Engineer: Let's begin with what we are working on. The target is a nucleotide-binding domain containing protein from Ferroplasma sp., and this is its sequence: MISIVVGSMTEITEKQIMYVQKSIANNRKSSKNTVVLYYLRDMHFNRIKNKNFLREISISDTLIMSGGETAYSLLDASGFDYLISGEQIMPLISTGIISGGLFNGLHYIIKGGSIGEIDIYEKMIEYAAENFGTG
The binder is an antibody Fv, with both chains numbered sequentially from their first residue. This is the starting design: VH: EVHLVESGGGLVQPGRSLRLSCAASGFTIDDYEMHWVRQAPGKGLEWVSDISAGGDETGYADSVKGRFTVSRDNAKNSLYLQMNSLRGEDTAIYYCAKNIGSGWGVIPSGMDVWGQGTTVTVSS VL: DIQMTQSPILLSASVGDRVTITCRASQSVIGALNWYQQRTNGSPRLLIYAIIFRQSGVPSRFSGSGSGTDFTLTINSLQPDDEADYYCQQSNIDFGWTFGAGTRLEIK

This is the structural model for those sequences.
């Protein structure tokens, strides 16, 4: 299971969402990884303090987090100790394994920097599916 | 085989209360957002309420806010709708439905399993 | 609140025809538009999710398209079992869940 967490609806474009939807449909058809997109905040809620939200994220195999502030806010809420660094697969996109807390043992991909290209989430999903395996 | 079965419909007078149940079989509702959708006689579908997989986020259509309460009991694999202060315009077939996901996720979403419905008639 | 306008309200067509049902949202709907079929005396059935993707078991003659505010369900090579009511539905996180008023498809 691949979980994508973005800070809010304003931090991902409609075109990027369309590419994520294509990846979701392809993975459902091929019986590969389940892919789910989450917002950390909506207009009415900040979900980072909700234990049920964090528990749902914790059942993932790979956690893709967009934005450094979003990533560290989510990791802090999970009670993590440190990240075990893997490779950097593109500029400002780092990978590794989460150590400690609720997300212990999850693979991570952290996208830093700006909004990025329209297919950036599709590329991260493909990398995770090819390199981190599925449950 | 996955199934949703609604029950608890009937004839009630305006201002009274009714409680609907929806029992799931062939899957557990634990991981899924659940919905109530209604259809008045000869009319289209109207979303009524949803509840997240954990039961801690709920939503209501404006037409039922303050009168209806959705709940779930995951141990009994069941969804409920408490309907208070019923009005004539609440007369409908009430369906329960399962979302593809938990309700926490934005994508994918959609009601992929539906029950056969239970009829509520609110009449003097 | 978001409003979903379907057209036509009633559509009559013959087996083998290609038909198109449209759905217009009062505001932009990003990624969360679904289509449902409801046969007479039946429960609703999910056909299309996320604008373009067929649900498992839905024949390939059903397709979805559109973006922003304008969406289309297309049925190619109409079959007798396609006689039903069709509903679009948005599930955008900011707008809640809203169905269109429906389109009745009659087969002659």
């Amino acid at each position: 299971m691949i979980s994508i967490v973005v800070g809010s609806m304003t931090e991902i474009t409609e075109k990027q969402i369309m590419y994520v939807q294509k990846s979701i449909a392809n993975n459902r058809k091929s019986s590969k990884n389940t892919v789910v997109l989450y917002y950390l905040r909506d207009m009415h809620f900040n979900r980072i303090k909700n234990k049920n939200f964090l528990r749902e994220i914790s059942i993932s195999d790979t956690l893709i987090m967009s934005g450094g502030e979003t990533a560290y806010s989510l990791l802090d809420a999970s009670g993590f100790d440190y990240l075990i660094s893997g490779e950097q697969i593109m500029p400002l996109i780092s990978t590794g394994i989460i150590s400690g807390g609720l997300f212990n043992g999850l693979h991570y991909i952290i996208k830093g920097g700006s909004i990025g290209e329209i297919d950036i989430y599709e590329k991260m999903i493909e990398y995770a599916a090819e390199n981190f395996g599925t449950g | 085989e996955v199934h949703l079965v609604e029950s608890g419909g009937g004839l009630v007078q305006p201002g009274r209360s009714l409680r609907l149940s929806c029992a799931a079989s062939g899957f557990t509702i634990d991981d899924y957002e659940m919905h109530w959708v209604r259809q008045a006689p000869g009319k289209g579908l109207e979303w009524v309420s949803d509840i997240s997989a954990g039961g801690d986020e709920t939503g209501y259509a404006d037409s039922v806010k303050g009168r209806f309460t959705v709940s779930r009991d995951n141990a009994k694999n069941s969804l409920y709708l408490q309907m208070n202060s019923l009005r004539g315009e609440d007369t409908a077939i009430y369906y329960c439905a399962k979302n593809i996901g938990s309700g926490w996720g934005v994508i994918p979403s959609g009601m992929d399993v539906w029950g056969q419905g239970t009829t509520v008639t609110v009449s003097s | 609140d978001i409003q979903m306008t379907q057209s036509p309200i009633l559509l009559s067509a013959s087996v083998g025809d290609r038909v198109t049902i449209t759905c217009r949202a009062s505001q932009s709907v990003i990624g969360a538009l679904n289509w449902y079929q409801q046969r007479t005396n039946g429960s609703p059935r999910l056909l299309i999710y996320a604008i373009i993707f067929r649900q498992s078991g839905v024949p390939s003659r059903f397709s979805g398209s559109g973006s922003g505010t304008d969406f289309t369900l297309t049925i190619n090579s109409l079959q007798p079992d396609d006689e039903a009511d069709y509903y679009c539905q948005q599930s955008n996180i900011d707008f809640g869940w809203t169905f269109g008023a429906g389109t009745r498809l009659e087969i002659k």
How does it sit?

Analyst: Both chains share the work. VH lays its third CDR loop along target strand V36 to Y39. There, V106 and I107 pair backbone to backbone with L37, I107 and P108 pack against I24, and W104 fills a pocket formed by Y38, R47, N50, F53 and E56. S102 hydrogen-bonds to E56, and D56 in the second loop bonds to N50 and N52. VL covers the target helix running through E14, I17, M18 and Q21, with I30 on E14 and A50 and F53 on Q21. All of this, structures and outcomes alike, is computed by a prediction model and has not been tested by experiment.

Engineer: The first candidate combines two substitutions, S to H at position 102 of VH and A to T at position 50 of VL. Do they weaken the interaction between the binder and the target?

Analyst: Yes, predicted binding weakens, so the starting design remains the running best. S102 hydrogen-bonds to target E56 and A50 packs on Q21; the model places neither H102 nor T50 with confidence. Both replacements are larger, and perhaps one or both fit poorly, but the pair cannot be separated.

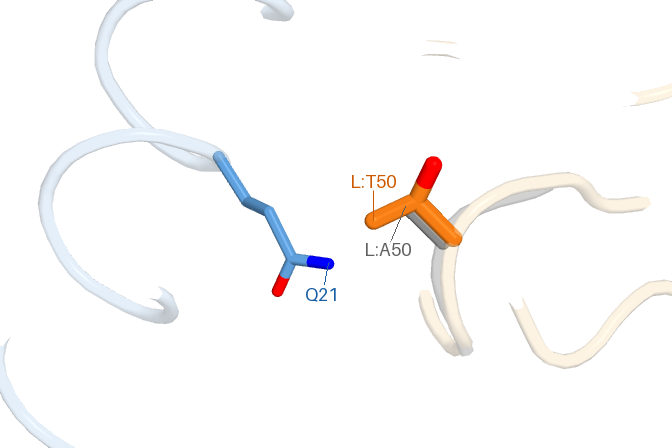
A to T at position 50 of VL, laid onto the earlier design's pose, with target residue Q21. Each close-up shows one of several predicted models, with close polar atoms joined by dashes; the text follows the consensus of the predictions, so the two can differ.

Engineer: Next, I to F at position 100 and P to F at position 108, both in VH, with S to G at position 28 of VL. Do they bring about stronger binding than that of the running best?

Analyst: No, the predicted binding is weaker, and none of the three is kept. P108 packs on target I24, while I100 and S28 only brush R28 and E14. None of the new residues gets a reliable position. Two bulky aromatic rings may be too much for this loop, though the candidate doesn't show which substitution does the harm.

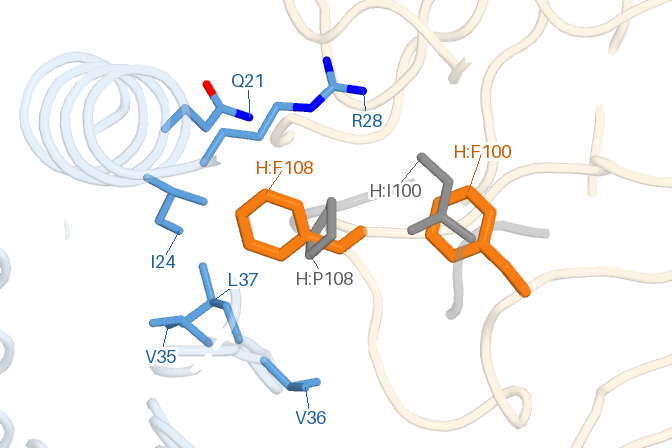
P to F at position 108 and I to F at position 100 of VH, with target residues Q21, I24, R28, V35, V36 and L37.

Engineer: Now V to I at position 106 of VH, together with I to L at position 52 of VL. Is complex formation with the target favoured or disfavoured?

Analyst: Favoured, according to the prediction, and both substitutions carry forward in the new running best. V106 already pairs with the backbone of target L37 and packs on Y39. I106 keeps both contacts and adds packing on L37. In VL, I52 has no steady contact, whereas L52 reaches M18. More greasy surface against greasy residues plausibly helps, though the two gains arrive together.

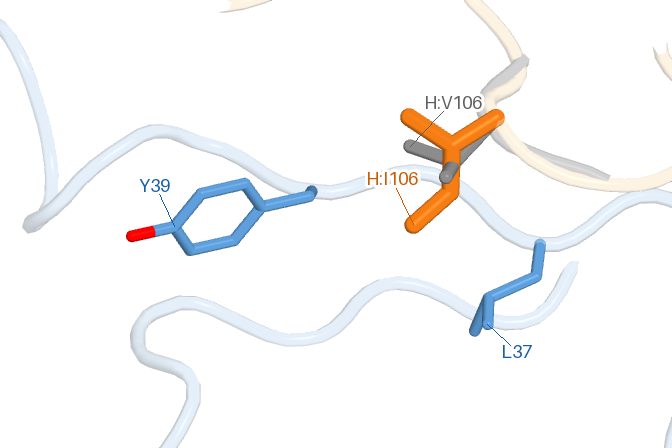
V to I at position 106 of VH, with target residues L37 and Y39.

Engineer: I need a binder at least as good as the running best. Does I to V at position 51 of VL clear that bar?

Analyst: Yes, it is predicted to match it, but without an advantage, so I51 stays. Both I51 and V51 pack on target M18. Losing one methylene group from a side chain that remains hydrophobic seems to cost little here.

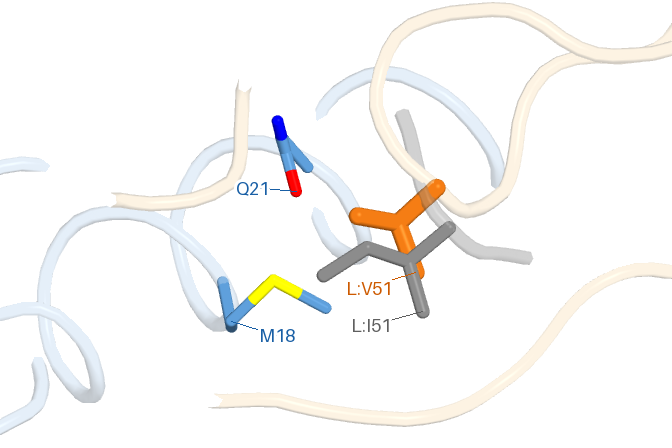
I to V at position 51 of VL, with target residues M18 and Q21.

Engineer: Back to VH position 102, this time S to E on its own. Does that weaken the interaction?

Analyst: Yes, by a large margin in the prediction, and S102 stays. The serine hydrogen-bonds to target E56. A glutamate there would bring a second negative charge towards E56, and repulsion is the likely reason the model loses confidence in its placement. As the only substitution, it accounts for the whole drop.

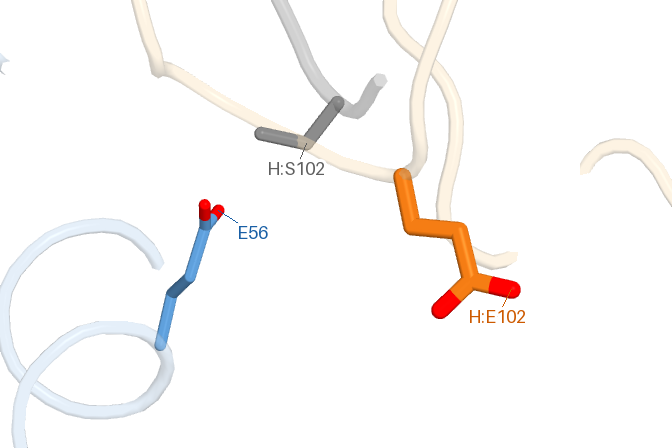
S to E at position 102 of VH, with target residue E56.

Engineer: The next candidate has I to R at position 107 of VH, with S to E at position 28 and L to F at position 52 of VL. Is stronger binding the result?

Analyst: No, predicted binding is far weaker, and all three are dropped. In the running best, I107 packs on target Q21 and L37, S28 hydrogen-bonds to E14, and L52 packs on M18. None of the replacements is placed with confidence. Placing a charged arginine among hydrophobic residues and a glutamate near E14 both look unfavourable, but their shares of the loss are unknown.

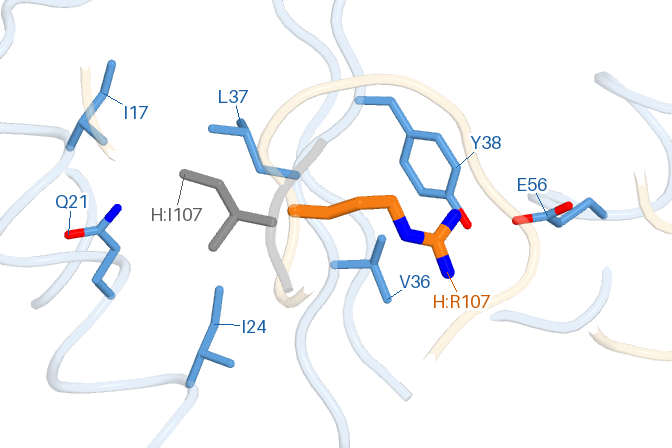
I to R at position 107 of VH, laid onto the earlier design's pose, with target residues I17, Q21, I24, V36, L37, Y38 and E56.

Engineer: Consider W to F at position 104 of VH, alone. Is complex formation favoured or disfavoured?

Analyst: Favoured in the prediction, so F104 joins the running best. W104 packs on target Y38, R47, N50, F53 and E56. The smaller F104 keeps all of those, adds N52, and its backbone hydrogen-bonds to R47. A compact aromatic ring probably suits this pocket better than the larger indole. Elsewhere, VL I30 gains I17 while VH P108 loses V36.

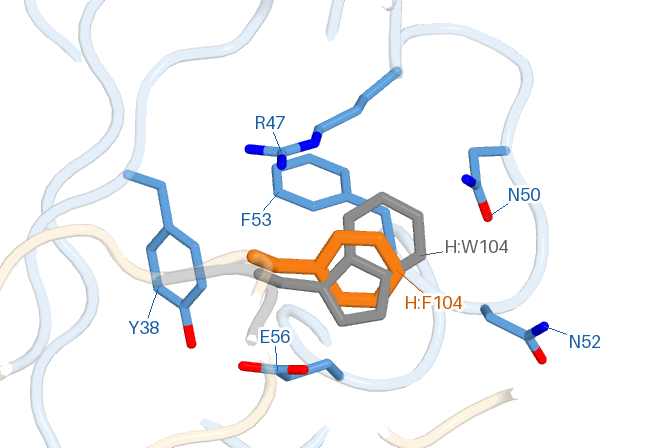
W to F at position 104 of VH, with target residues Y38, R47, N50, N52, F53 and E56.

Engineer: Four substitutions now: I to L at position 107 of VH, and F to G at 53, I to V at 93 and F to Y at 95 in VL. Does this candidate at least equal the running best?

Analyst: It is predicted to surpass it, and all four carry forward. L107 keeps its packing on target Q21 and L37 and its backbone pairing with L37, but lets go of I24. G53 gives up most of what F53 had on Q21, K22 and A25. V93 moves from D42 to F45, and position 95 has no steady contact either way. VL G68 gains a backbone hydrogen bond to E14, and VH P108 regains V36. The contacts show losses as well as gains, so they don't clearly explain the improvement.

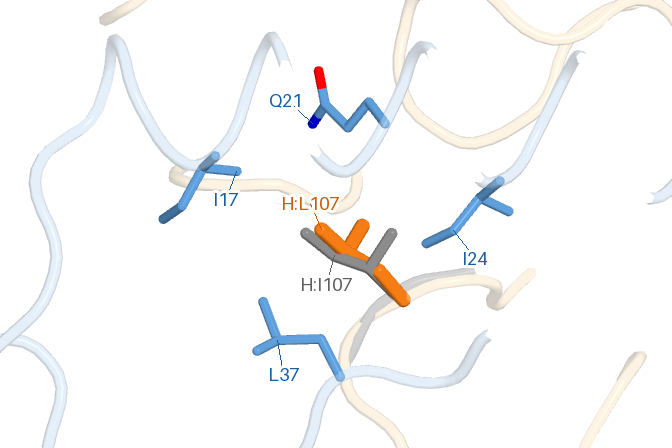
I to L at position 107 of VH, with target residues I17, Q21, I24 and L37.

Engineer: Then G to S at 105 and P to L at 108 in VH, with I to R at 30 in VL. Do these weaken the interaction?

Analyst: No, the interaction is predicted to tighten, and all three are kept. The clearest change is at VL position 30. I30 packs on target M9 and I17; R30 retains that packing and its side chain adds hydrogen bonds to the backbone of M9 and I12 and to Y39. An arginine can offer both a long aliphatic stem and a polar end, which may be why it suits this spot. S105 still makes only glancing contact, and L108 holds V36 but not I24. The three were not tested apart.

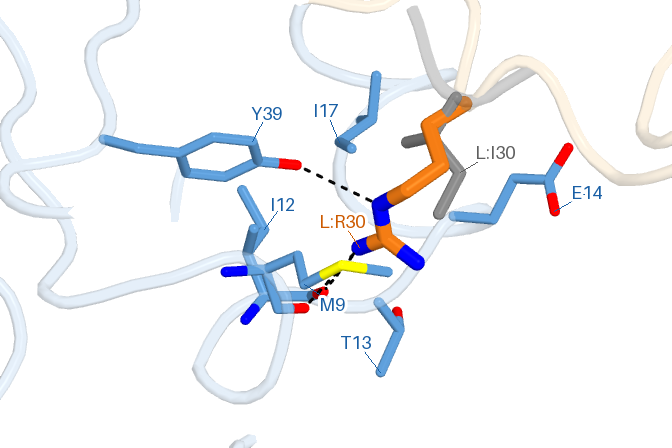
I to R at position 30 of VL, with target residues M9, I12, T13, E14, I17 and Y39.

Engineer: What about F to L at 104 in VH, with S to H at 28 and Y to S at 95 in VL? Is that stronger than the running best?

Analyst: No, it is predicted to be far weaker, and none is adopted. L104 still packs on target Y38, R47 and F53 but loses N50 and N52. H28 packs on E14 where S28 hydrogen-bonds to it, and S95 loses a slight touch on H44. VL R30 also loses its bond to Y39. Losing the aromatic ring at 104 may matter, but the blame is shared among three substitutions.

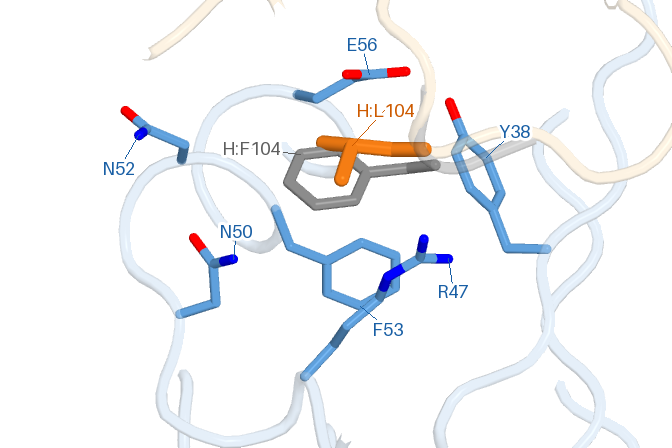
F to L at position 104 of VH, with target residues Y38, R47, N50, N52, F53 and E56.

Engineer: All in VH this time: D to L at 56, E to D at 57, I to S at 100 and F to W at 104. Favoured or disfavoured?

Analyst: Strongly disfavoured in the prediction, so the running best is unchanged. D56 hydrogen-bonds to target N50 and N52, and E57 packs on F45 and forms a salt bridge with R47. F104 fills its pocket, while I100 has no steady contact. None of the four replacements is confidently placed. L56 cannot make the side-chain hydrogen bonds of an aspartate, a plausible part of the loss, but no single culprit can be named.

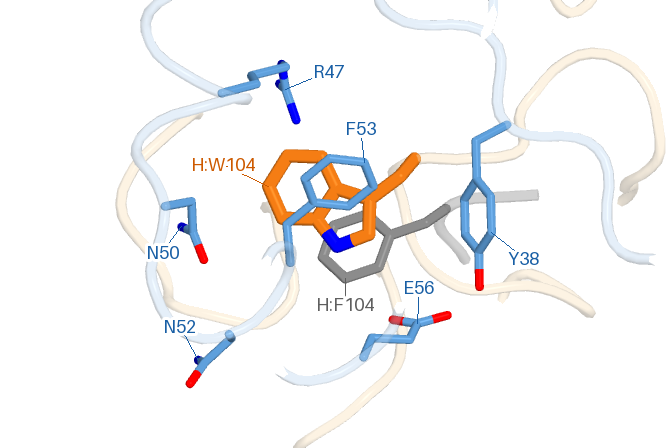
F to W at position 104 of VH, with target residues Y38, R47, N50, N52, F53 and E56.

Engineer: A single substitution, G to N at position 54 of VH. Is it at least as good as the running best?

Analyst: No, it falls short in the prediction, and G54 stays. G54 only grazes target N52, whereas N54 packs on it. The added contact does not bring better predicted binding, and the contacts don't say why.

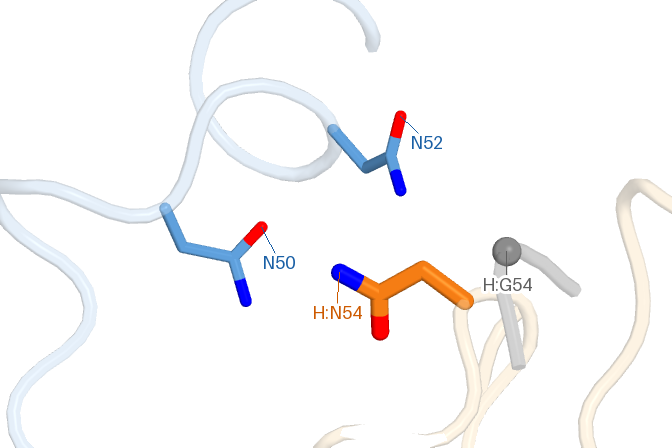
G to N at position 54 of VH, with target residues N50 and N52.

Engineer: And G to S at that same position 54, joined by F to Y at 104, both in VH? Do they weaken the interaction?

Analyst: Yes, predicted binding weakens, and neither is kept. S54 gains a hydrogen bond and packing on target N52. Y104 hydrogen-bonds to N50 but no longer packs on N50 or N52, though it holds Y38, R47 and F53. The extra polar contacts evidently don't compensate, and which substitution costs more is unresolved.

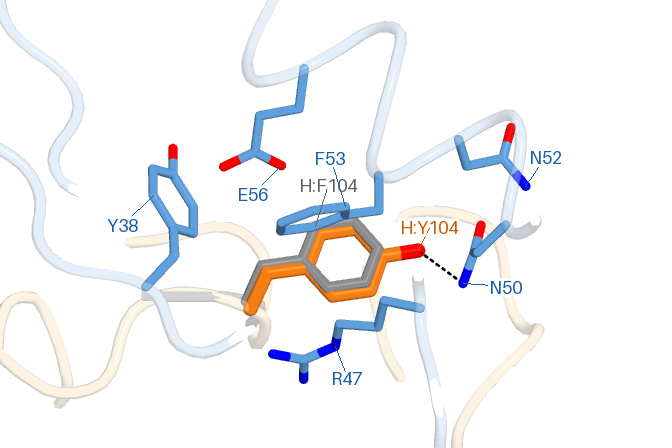
F to Y at position 104 of VH, with target residues Y38, R47, N50, N52, F53 and E56.

Engineer: One more candidate: S to K at 102, F to N at 104 and L to V at 107 in VH, with I to Y at 51 in VL. Does stronger binding result?

Analyst: No, the prediction is far weaker binding, and the running best stands. S102 bonds to target E56, F104 packs in its pocket, L107 packs on I17, I24 and L37, and I51 packs on M18. All four replacements lack a confident position. Putting a polar asparagine where an aromatic ring packs is a likely contributor, but the effects can't be separated.

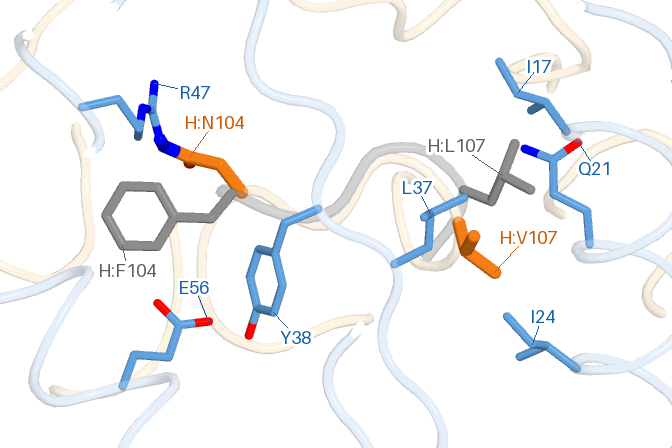
F to N at position 104 and L to V at position 107 of VH, with target residues I17, Q21, I24, L37, Y38, R47 and E56.

Engineer: So which design finishes on top?

Analyst: The one that took shape with R30 in VL and S105 and L108 in VH. It is predicted to be far better than the start, with a confidently modelled interface. Its sequence: VH: EVHLVESGGGLVQPGRSLRLSCAASGFTIDDYEMHWVRQAPGKGLEWVSDISAGGDETGYADSVKGRFTVSRDNAKNSLYLQMNSLRGEDTAIYYCAKNIGSGFSILLSGMDVWGQGTTVTVSS VL: DIQMTQSPILLSASVGDRVTITCRASQSVRGALNWYQQRTNGSPRLLIYAILGRQSGVPSRFSGSGSGTDFTLTINSLQPDDEADYYCQQSNVDYGWTFGAGTRLEIK

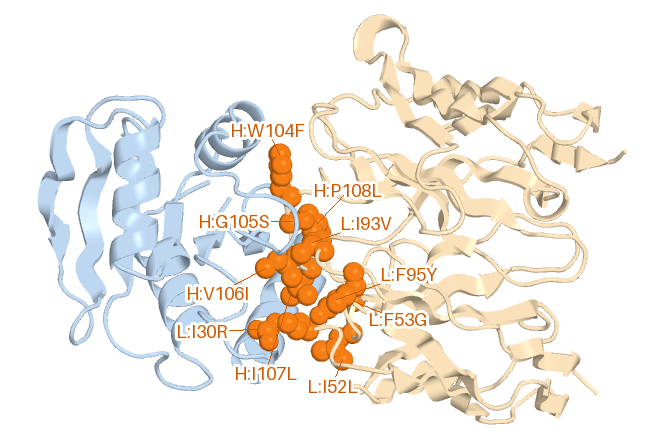
The whole final complex, target pale blue and binder pale orange, with the side chains that differ from the start as orange spheres.

Engineer: What does this target want from a binder?

Analyst: The predictions favor a VH third loop that lies along V36 to Y39, with hydrophobic side chains at 106, 107 and 108. I106 and L107 came in with other substitutions, so their individual worth is uncertain; arginine at 107 appears only in a failed group. At 104, phenylalanine is the best supported choice: it beats tryptophan in a clean comparison, and candidates with leucine, tyrosine or asparagine there all fall short, though always in company. Keep a small, uncharged serine at 102 beside E56, and avoid glutamate there above all. Keep D56 and E57 for N50, N52 and R47, and leave G54 alone, since asparagine there does harm by itself.

On VL, the predictions favor R30 for its reach to M9, I12 and Y39, S28 beside E14, and a modest hydrophobic residue at 51 against M18, where isoleucine and valine do equally well. More generally, an added contact is no guarantee of better predicted binding, as position 54 shows.